Reshaping a minibinder against an AA1-like domain-containing protein

The surface this binder covers is a patch of strands and loops, rich in aromatic side chains, on an AA1-like domain-containing protein from the leotiomyceta fungi. The 91-residue minibinder meets it mainly with its first and fourth helices and nearby loops. Every structure and effect described here comes from computer models evaluated where the two proteins meet, and none is measured.

The target sequence, possibly one domain of the protein: MQYLTLLSTFAVIQGALAGGVSVFTGPNCTGKQTNVHFDSNSIVPSIPAFESYRENGYGAHGQRIQFWTQPGTGQQCGGEYLYDTWAYGGDYFQSRTCYDVGAHPDSRWLKARCIKTVAA

The starting binder: GMSIREAAEFFREHLKFQTARYLSPEGQAEADKIFDDFLNEPEVTEEAINTFEVRLHEHYKGQPISPFFFKQIEKQLKPFFEHLRRVLAAQ

Predicted complex (target, then binder):
């Protein structure tokens, strides 16, 4: 089995299956970066507190990413829902644009600690 | 890529989900009307896209949401309208 063939296969499988966001401790994708991978219909229960994100890998069509203020237990995120978006940014969503998930509609500025993916 | 109709319906659903907890039924209905008025144009023109963009921007700017949250919506409008213009130019 050739080494190069295995590497190419792994790279393609990893890229095609991974949904991902880079999350940042500050606004406008500033501060410390954490790369987060997510699957459909699941949670990422304990992420260092963050205020902004940009997409760094495509998730599945029809999945929404929800950002929640407190860590999860079981299959539920804790705290308050903050923000949501498509897991797959697509042609026009400019998936590499930075968004401030902490910019709550009620004029508070909050931090997220858990991501939940749900079918729309 | 998405057609103009497909992109507009996709974006309508997105904004509806993203604002569901914050807009009144009346606010959601006005957004739906703005999308419907654009999608019911007999031909998509640059003028129609420009009117659609202004109406949608002013609609969300006028909702009872923080300036911070409105800024996030505004960031999403730009790539959407760039896409519509790109598809129109390719026709």
């Amino acid at each position: 089995m050739q080494y190069l063939t295995l590497l190419s296969t792994f790279a393609v499988i990893q890229g095609a299956l991974a949904g991902g966001v880079s999350v940042f401790t500050g606004p406008n994708c500033t501060g410390k970066q954490t790369n987060v991978h997510f699957d459909s219909n699941s949670i990422v229960p304990s992420i260092p507190a963050f205020e902004s994100y940009r997409e760094n890998g495509y998730g599945a069509h029809g999945q929404r990413i929800q950002f929640w203020t407190q860590p999860g237990t079981g299959q539920q995120c804790g705290g308050e829902y903050l923000y949501d978006t498509w897991a797959y940014g697509g042609d026009y969503f400019q998936s590499r644009t930075c968004y401030d998930v902490g910019a709550h509609p009620d004029s508070r500025w909050l931090k997220a600690r858990c991501i939940k993916t749900v079918a729309a | 890529g998405m057609s103009i109709r497909e992109a507009a319906e996709f974006f309508r659903e997105h904004l509806k989900f993203q604002t569901a907890r914050y807009l009144s039924p009346e606010g959601q209905a006005e957004a739906d009307k703005i999308f419907d008025d654009f999608l019911n144009e007999p031909e998509v023109t640059e003028e129609a896209i420009n009117t659609f963009e202004v109406r949608l921007h002013e609609h969300y700017k006028g909702q009872p949401i923080s300036p911070f949250f409105f800024k996030q919506i505004e960031k999403q409008l730009k790539p959407f309208f760039e896409h519509l213009r790109r598809v129109l130019a390719a026709q």

Each round mutates the binder and compares the result with the parent sequence, the best design up to that point.

What happens when Pro79Leu goes into the fourth helix? The predicted effect is positive. Proline rests against the target's Phe93 and Gln94, while leucine keeps Phe93 and reaches Thr97 instead. A larger nonpolar side chain probably fills this spot better, and removing proline may also steady the helix. Leu79 joins the parent sequence.

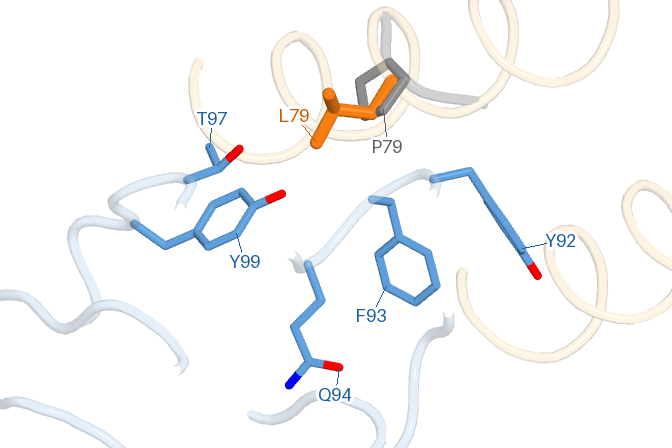
Pro79Leu near the target's Phe93, Gln94 and Thr97, with the old side chain gray, the new one orange and target residues blue. Here and below, any dashes link polar atoms that lie close in one sampled model; the text goes by what most predictions agree on, which may be fewer bonds.

How do Phe10Leu, in the first helix, and Ser66His, in a loop, fare together? The modelled interaction gets weaker. Leu10 gains a backbone hydrogen bond to the target's Trp86 but gives up Gly89 and Phe93. His66 trades serine's hydrogen bonds to the backbone of target His104 and Pro105 for one to Ser107. Either change could be responsible, and the pair is dropped.

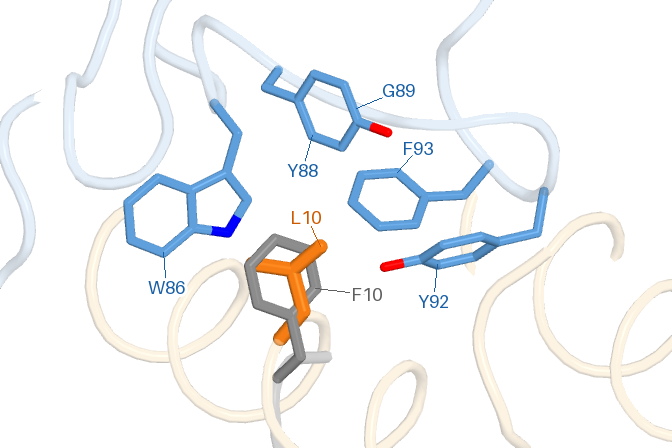
Phe10Leu beside the target's Trp86, Tyr92 and Phe93.

What does His14Leu do in the first helix? It is predicted to weaken binding sharply. Histidine hydrogen-bonds to the target's Arg64 and lies against Thr85, Trp86 and Phe93, whereas the mutant cannot be placed reliably. Leucine's side chain forms no hydrogen bonds, which may be the problem.

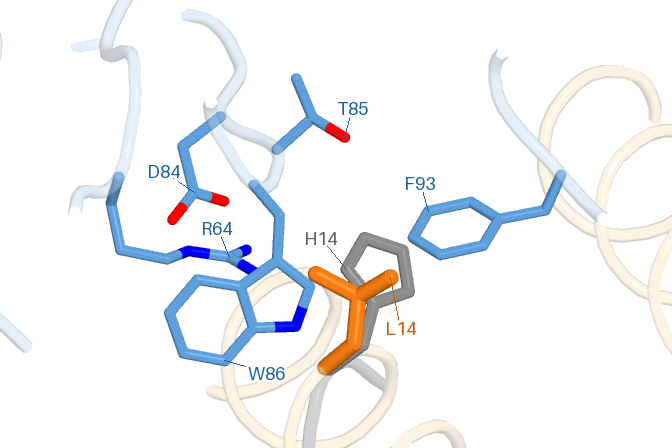
His14Leu, overlaid on the parent's pose, near the target's Arg64, Thr85 and Trp86.

What about Gln76Met in the fourth helix? The result is a large predicted loss. Glutamine sits against the target's Phe93 and Tyr99, and with methionine the model finds no convincing complex. Methionine usually suits aromatic neighbours, so these contacts do not explain the loss.

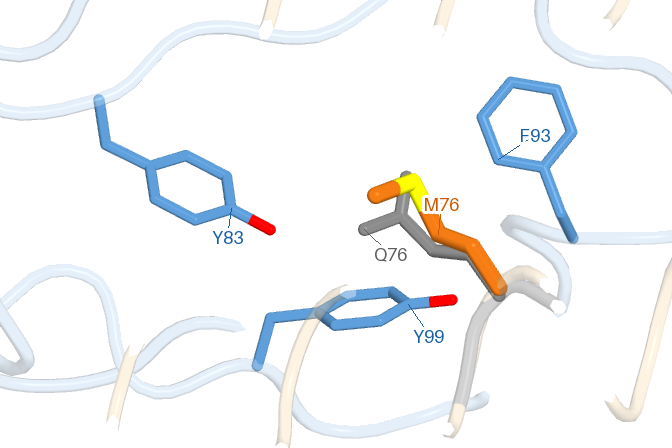
Gln76Met, overlaid on the parent's pose, near the target's Tyr83, Phe93 and Tyr99.

How does Tyr22Arg play out in the loop after the first helix? It is predicted to destabilize the complex greatly. Tyrosine leans on the target's Pro105, while arginine instead hydrogen-bonds to the backbone of Leu82. The binder's Ser66 also loses its backbone hydrogen bond to that proline, and Phe69 its packing there. The tyrosine ring seems to help seat this whole edge.

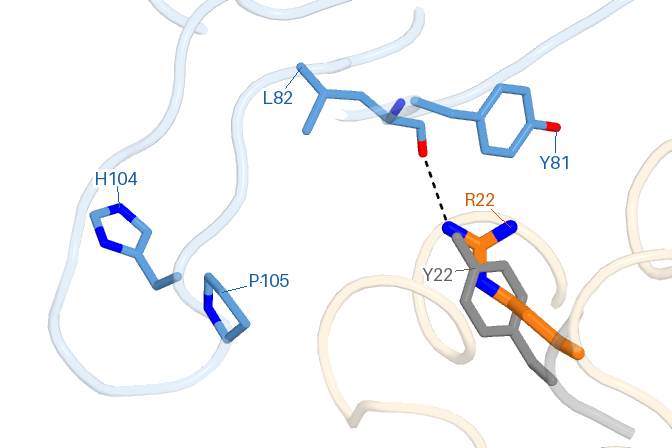
Tyr22Arg beside the target's Leu82, His104 and Pro105.

What follows from Phe69Trp with Gln72Ser, both in the fourth helix? The predicted effect is strongly negative. Phe69 contacts the target's Tyr83 and Pro105, and Gln72 touches Tyr83 and hydrogen-bonds to the backbone of Asp100. The mutant's position is uncertain. Tryptophan may be too bulky, serine too short, or both.

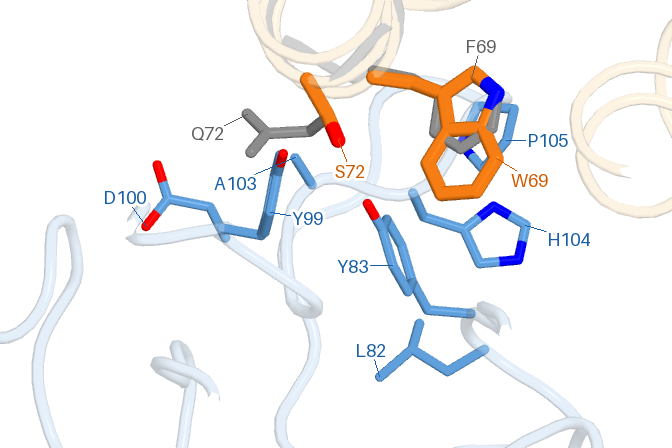
Phe69Trp and Gln72Ser, overlaid on the parent's pose, near the target's Tyr83, Asp100 and Pro105.

And if Phe10Leu is paired with Gln18Val, also in the first helix? The modelled interaction gets stronger. Leu10 narrows phenylalanine's broad contact to the target's Trp86, adding a backbone hydrogen bond. Val18 replaces hydrogen bonds to target Tyr83 and Asp84 with nonpolar packing on Tyr83, which now hydrogen-bonds to the binder's Gln76. Ser66 loses its bonds to the target backbone. Phe10Leu appeared in a losing pair too, so its companion seems to matter, but neither mutation is tested alone. Both enter the parent sequence.

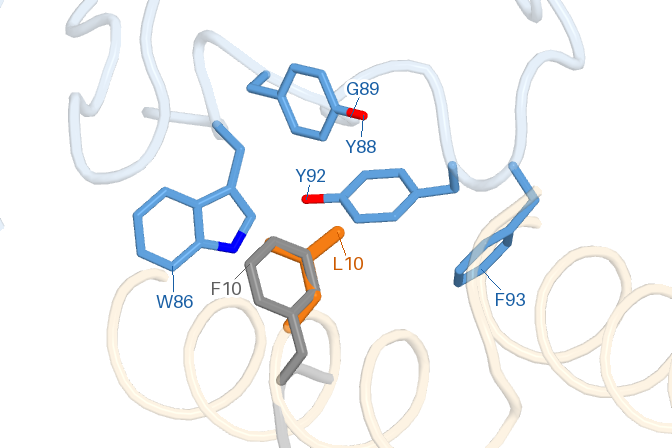
Phe10Leu beside the target's Trp86, Gly89 and Phe93.

What is the effect of Phe68Ala in the fourth helix? Predicted binding weakens greatly. Phenylalanine meets the target's Trp109, and with alanine no dependable arrangement emerges. A methyl group presumably cannot replace this ring-to-ring contact.

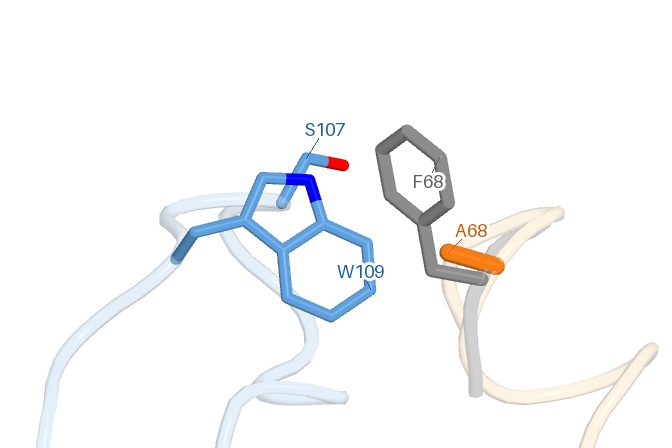
Phe68Ala, overlaid on the parent's pose, near the target's Ser107 and Trp109.

Where does His14Asn lead? It brings a large predicted loss. His14 now hydrogen-bonds to the target's Arg64 and Tyr83 and touches Thr85, while the asparagine version has no clear placement. Since polar asparagine and nonpolar leucine both lose, the site probably needs histidine's shape as well as its hydrogen bonding.

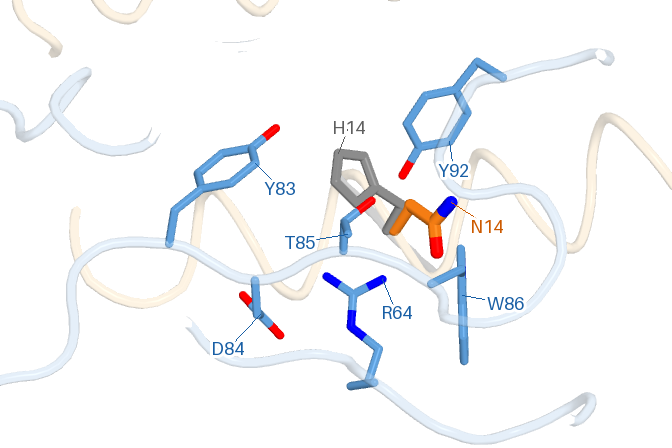
His14Asn, overlaid on the parent's pose, near the target's Arg64, Tyr83 and Thr85.

How does Phe17His, in the first helix, fare with Phe68Ala? The pair is predicted to destabilize the complex severely. Phe17 lies against the target's Arg64 and Ala120, and Phe68 against Trp109, but the mutant's contacts are unresolved. Phe68Ala is damaging by itself, so little can be learned about His17.

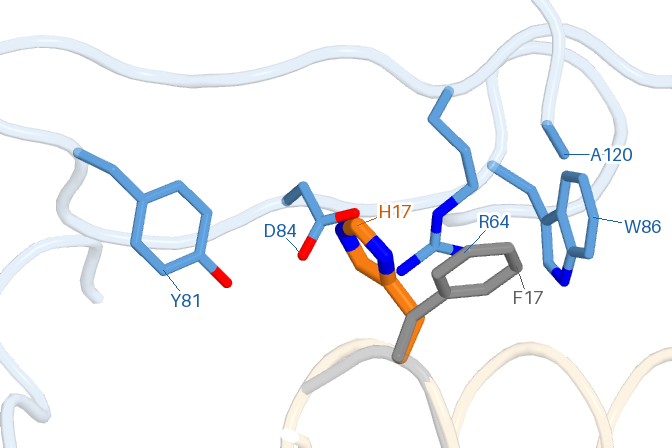
Phe17His, overlaid on the parent's pose, near the target's Arg64 and Ala120.

What does Phe17Glu do alone? The modelled interaction gets much weaker. Glutamate could in principle pair with the target's Arg64, yet no trustworthy complex forms. Phenylalanine's broad nonpolar face against Arg64 and Ala120 appears to be worth more than an opposite charge.

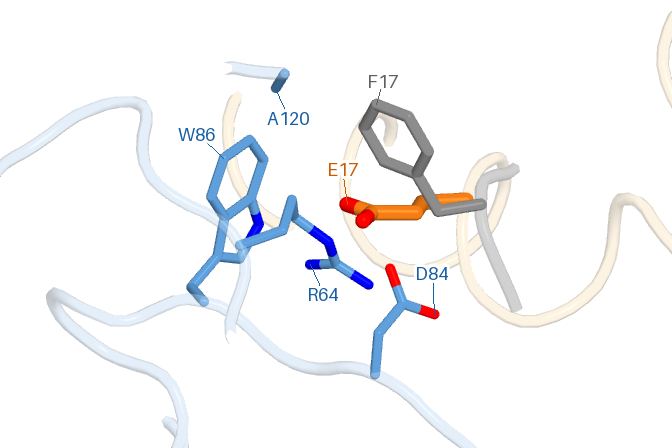
Phe17Glu, overlaid on the parent's pose, near the target's Arg64, Asp84 and Ala120.

What comes of His14Tyr with Phe69Val? The predicted effect is heavily negative. The mutations remove the histidine bonded to the target's Arg64 and Tyr83 and the phenylalanine touching Tyr83 and Ala103, leaving the binder without a well-defined position. Tyrosine may crowd its site or valine leave a gap.

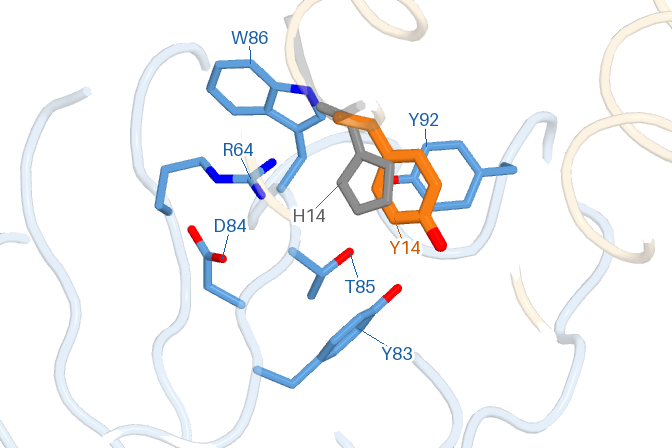
His14Tyr, overlaid on the parent's pose, near the target's Arg64, Tyr83 and Thr85.

How do Val18Arg and Leu79Met perform? They are predicted to weaken binding greatly. Val18 covers the target's Tyr83 and Leu79 spans Phe93, Ser95 and Thr97, whereas the mutant's fit remains undetermined. A long, charged arginine is the more drastic substitution, but methionine cannot be cleared.

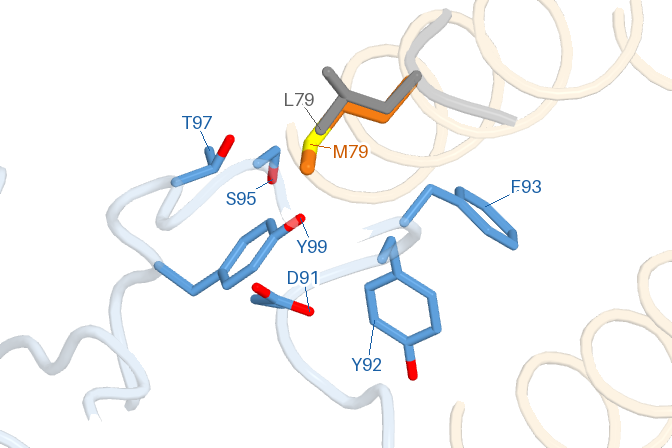
Leu79Met, overlaid on the parent's pose, near the target's Phe93, Ser95 and Thr97.

What happens with Glu58Asp, in the third helix, alongside Phe68Ala? There is a steep predicted loss. Glu58 has no lasting contact with the target, and the model cannot settle where the mutant sits. Removing the ring that meets target Trp109 is probably explanation enough.

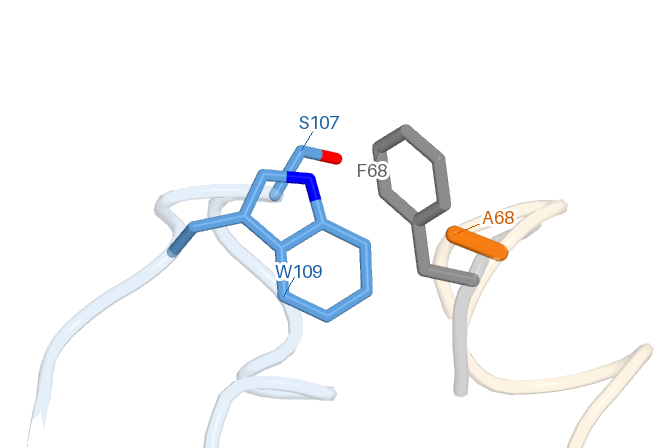
Phe68Ala, overlaid on the parent's pose, beside the target's Trp109 and Ser107.

What about Leu10Val with Phe69Met? The predicted effect is negative. Val10 keeps the backbone hydrogen bond to the target's Trp86 but no longer packs against it, and Met69 keeps Tyr83 but loses Ala103. The binder's Tyr22 also slips off target Pro105. Thinner packing is the likely cost, though the two mutations cannot be separated.

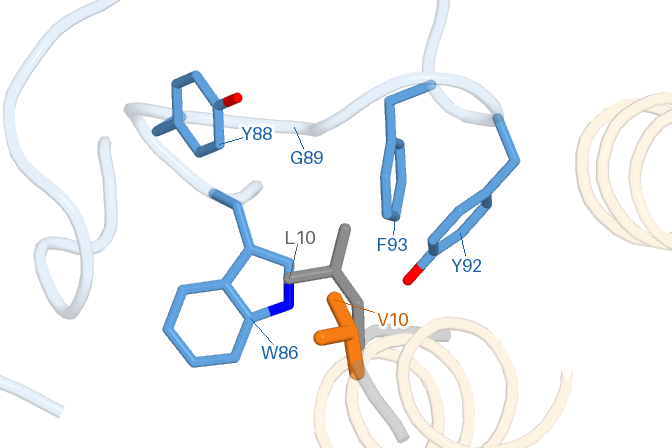
Leu10Val beside the target's Trp86 and Tyr92.

How does the complex respond to Val18Leu and Leu79Ala? The modelled interaction gets far weaker. Leu18 still contacts the target's Tyr83, but Ala79 only grazes Ser95, giving up Phe93 and Thr97. That points to alanine being too small, although Leu18 may contribute.

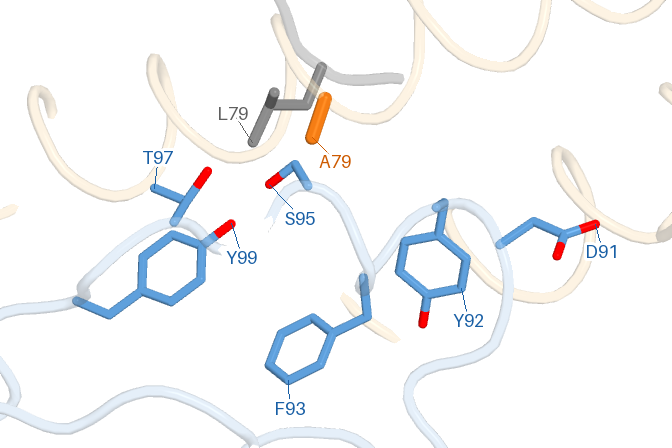
Leu79Ala near the target's Phe93, Ser95 and Thr97.

What do Ala7Glu, in the first helix, and Ser66Arg do together? They are predicted to destabilize the complex substantially. Ala7 merely brushes the target's Phe93, while Glu7 brings a negative charge close to Asp91. Arg66 keeps serine's contact with target Pro105 and adds Ser107, but the binder's Lys75 stops packing against target Thr97 and Tyr99. Charge repulsion is a plausible cause, though it is not isolated.

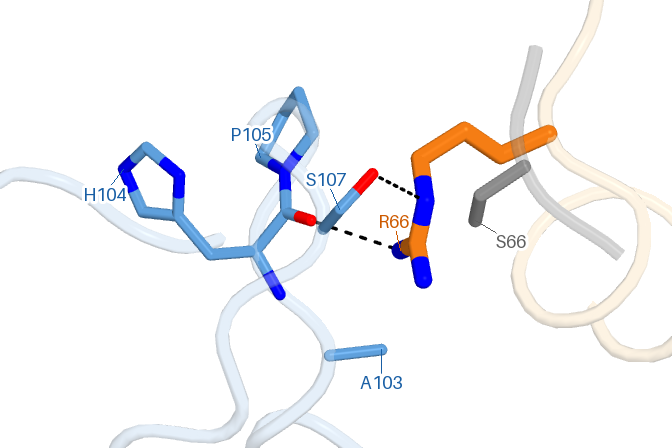
Ser66Arg beside the target's Pro105 and Ser107.

And what of Leu10Asn with His14Tyr? The outcome is a large predicted loss. Leu10 lies on the target's Trp86 and His14 bonds to Arg64 and Tyr83, but the mutant yields no credible placement. Polar asparagine may suit the tryptophan poorly, and every variant lacking His14 has lost heavily.

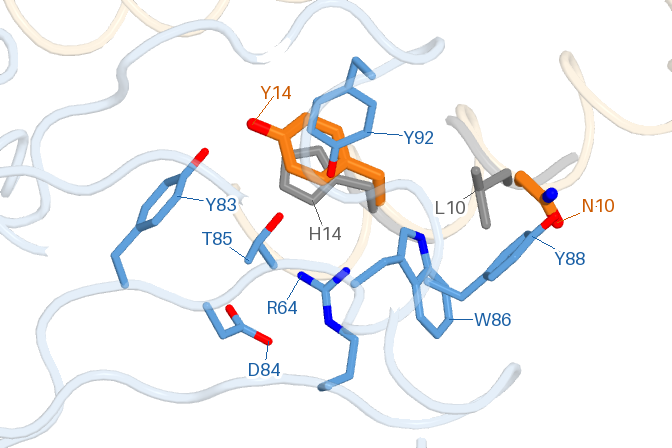
His14Tyr and Leu10Asn, overlaid on the parent's pose, near the target's Arg64, Tyr83 and Trp86.

The best design overall carries Pro79Leu, Phe10Leu and Gln18Val. It has a confidently modelled interface and a large predicted gain over the start.

Its sequence is: GMSIREAAELFREHLKFVTARYLSPEGQAEADKIFDDFLNEPEVTEEAINTFEVRLHEHYKGQPISPFFFKQIEKQLKLFFEHLRRVLAAQ

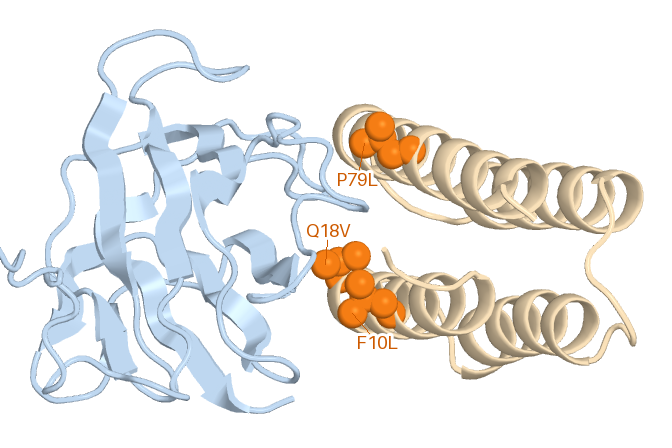
The whole final complex, with the target pale blue, the binder pale orange and side chains that differ from the start as orange spheres.

The predictions favor a binder that combines close nonpolar packing with well-placed hydrogen bonds. On the first helix, they favor His14 bonding to the target's Arg64 and Tyr83, and Phe17 against Arg64 and Ala120. Leu10 on target Trp86 and Val18 on Tyr83 are supported as a pair. In the following loop, the ring of Tyr22 is preferred on target Pro105.

On the fourth helix, the predictions favor Phe68 against the target's Trp109, Gln76 bonding to Tyr83, and Leu79 across Phe93, Ser95 and Thr97. Phe69 on target Tyr83 and Ala103, and Gln72 reaching the backbone of Asp100, also look worth keeping, though they are only changed in pairs.

The models disfavor replacing His14 or Gln76, shrinking Phe68, and putting charged side chains in place of Phe17 or Tyr22. More tentatively, they argue against a small residue at binder position 79 or an acidic one near the target's Asp91.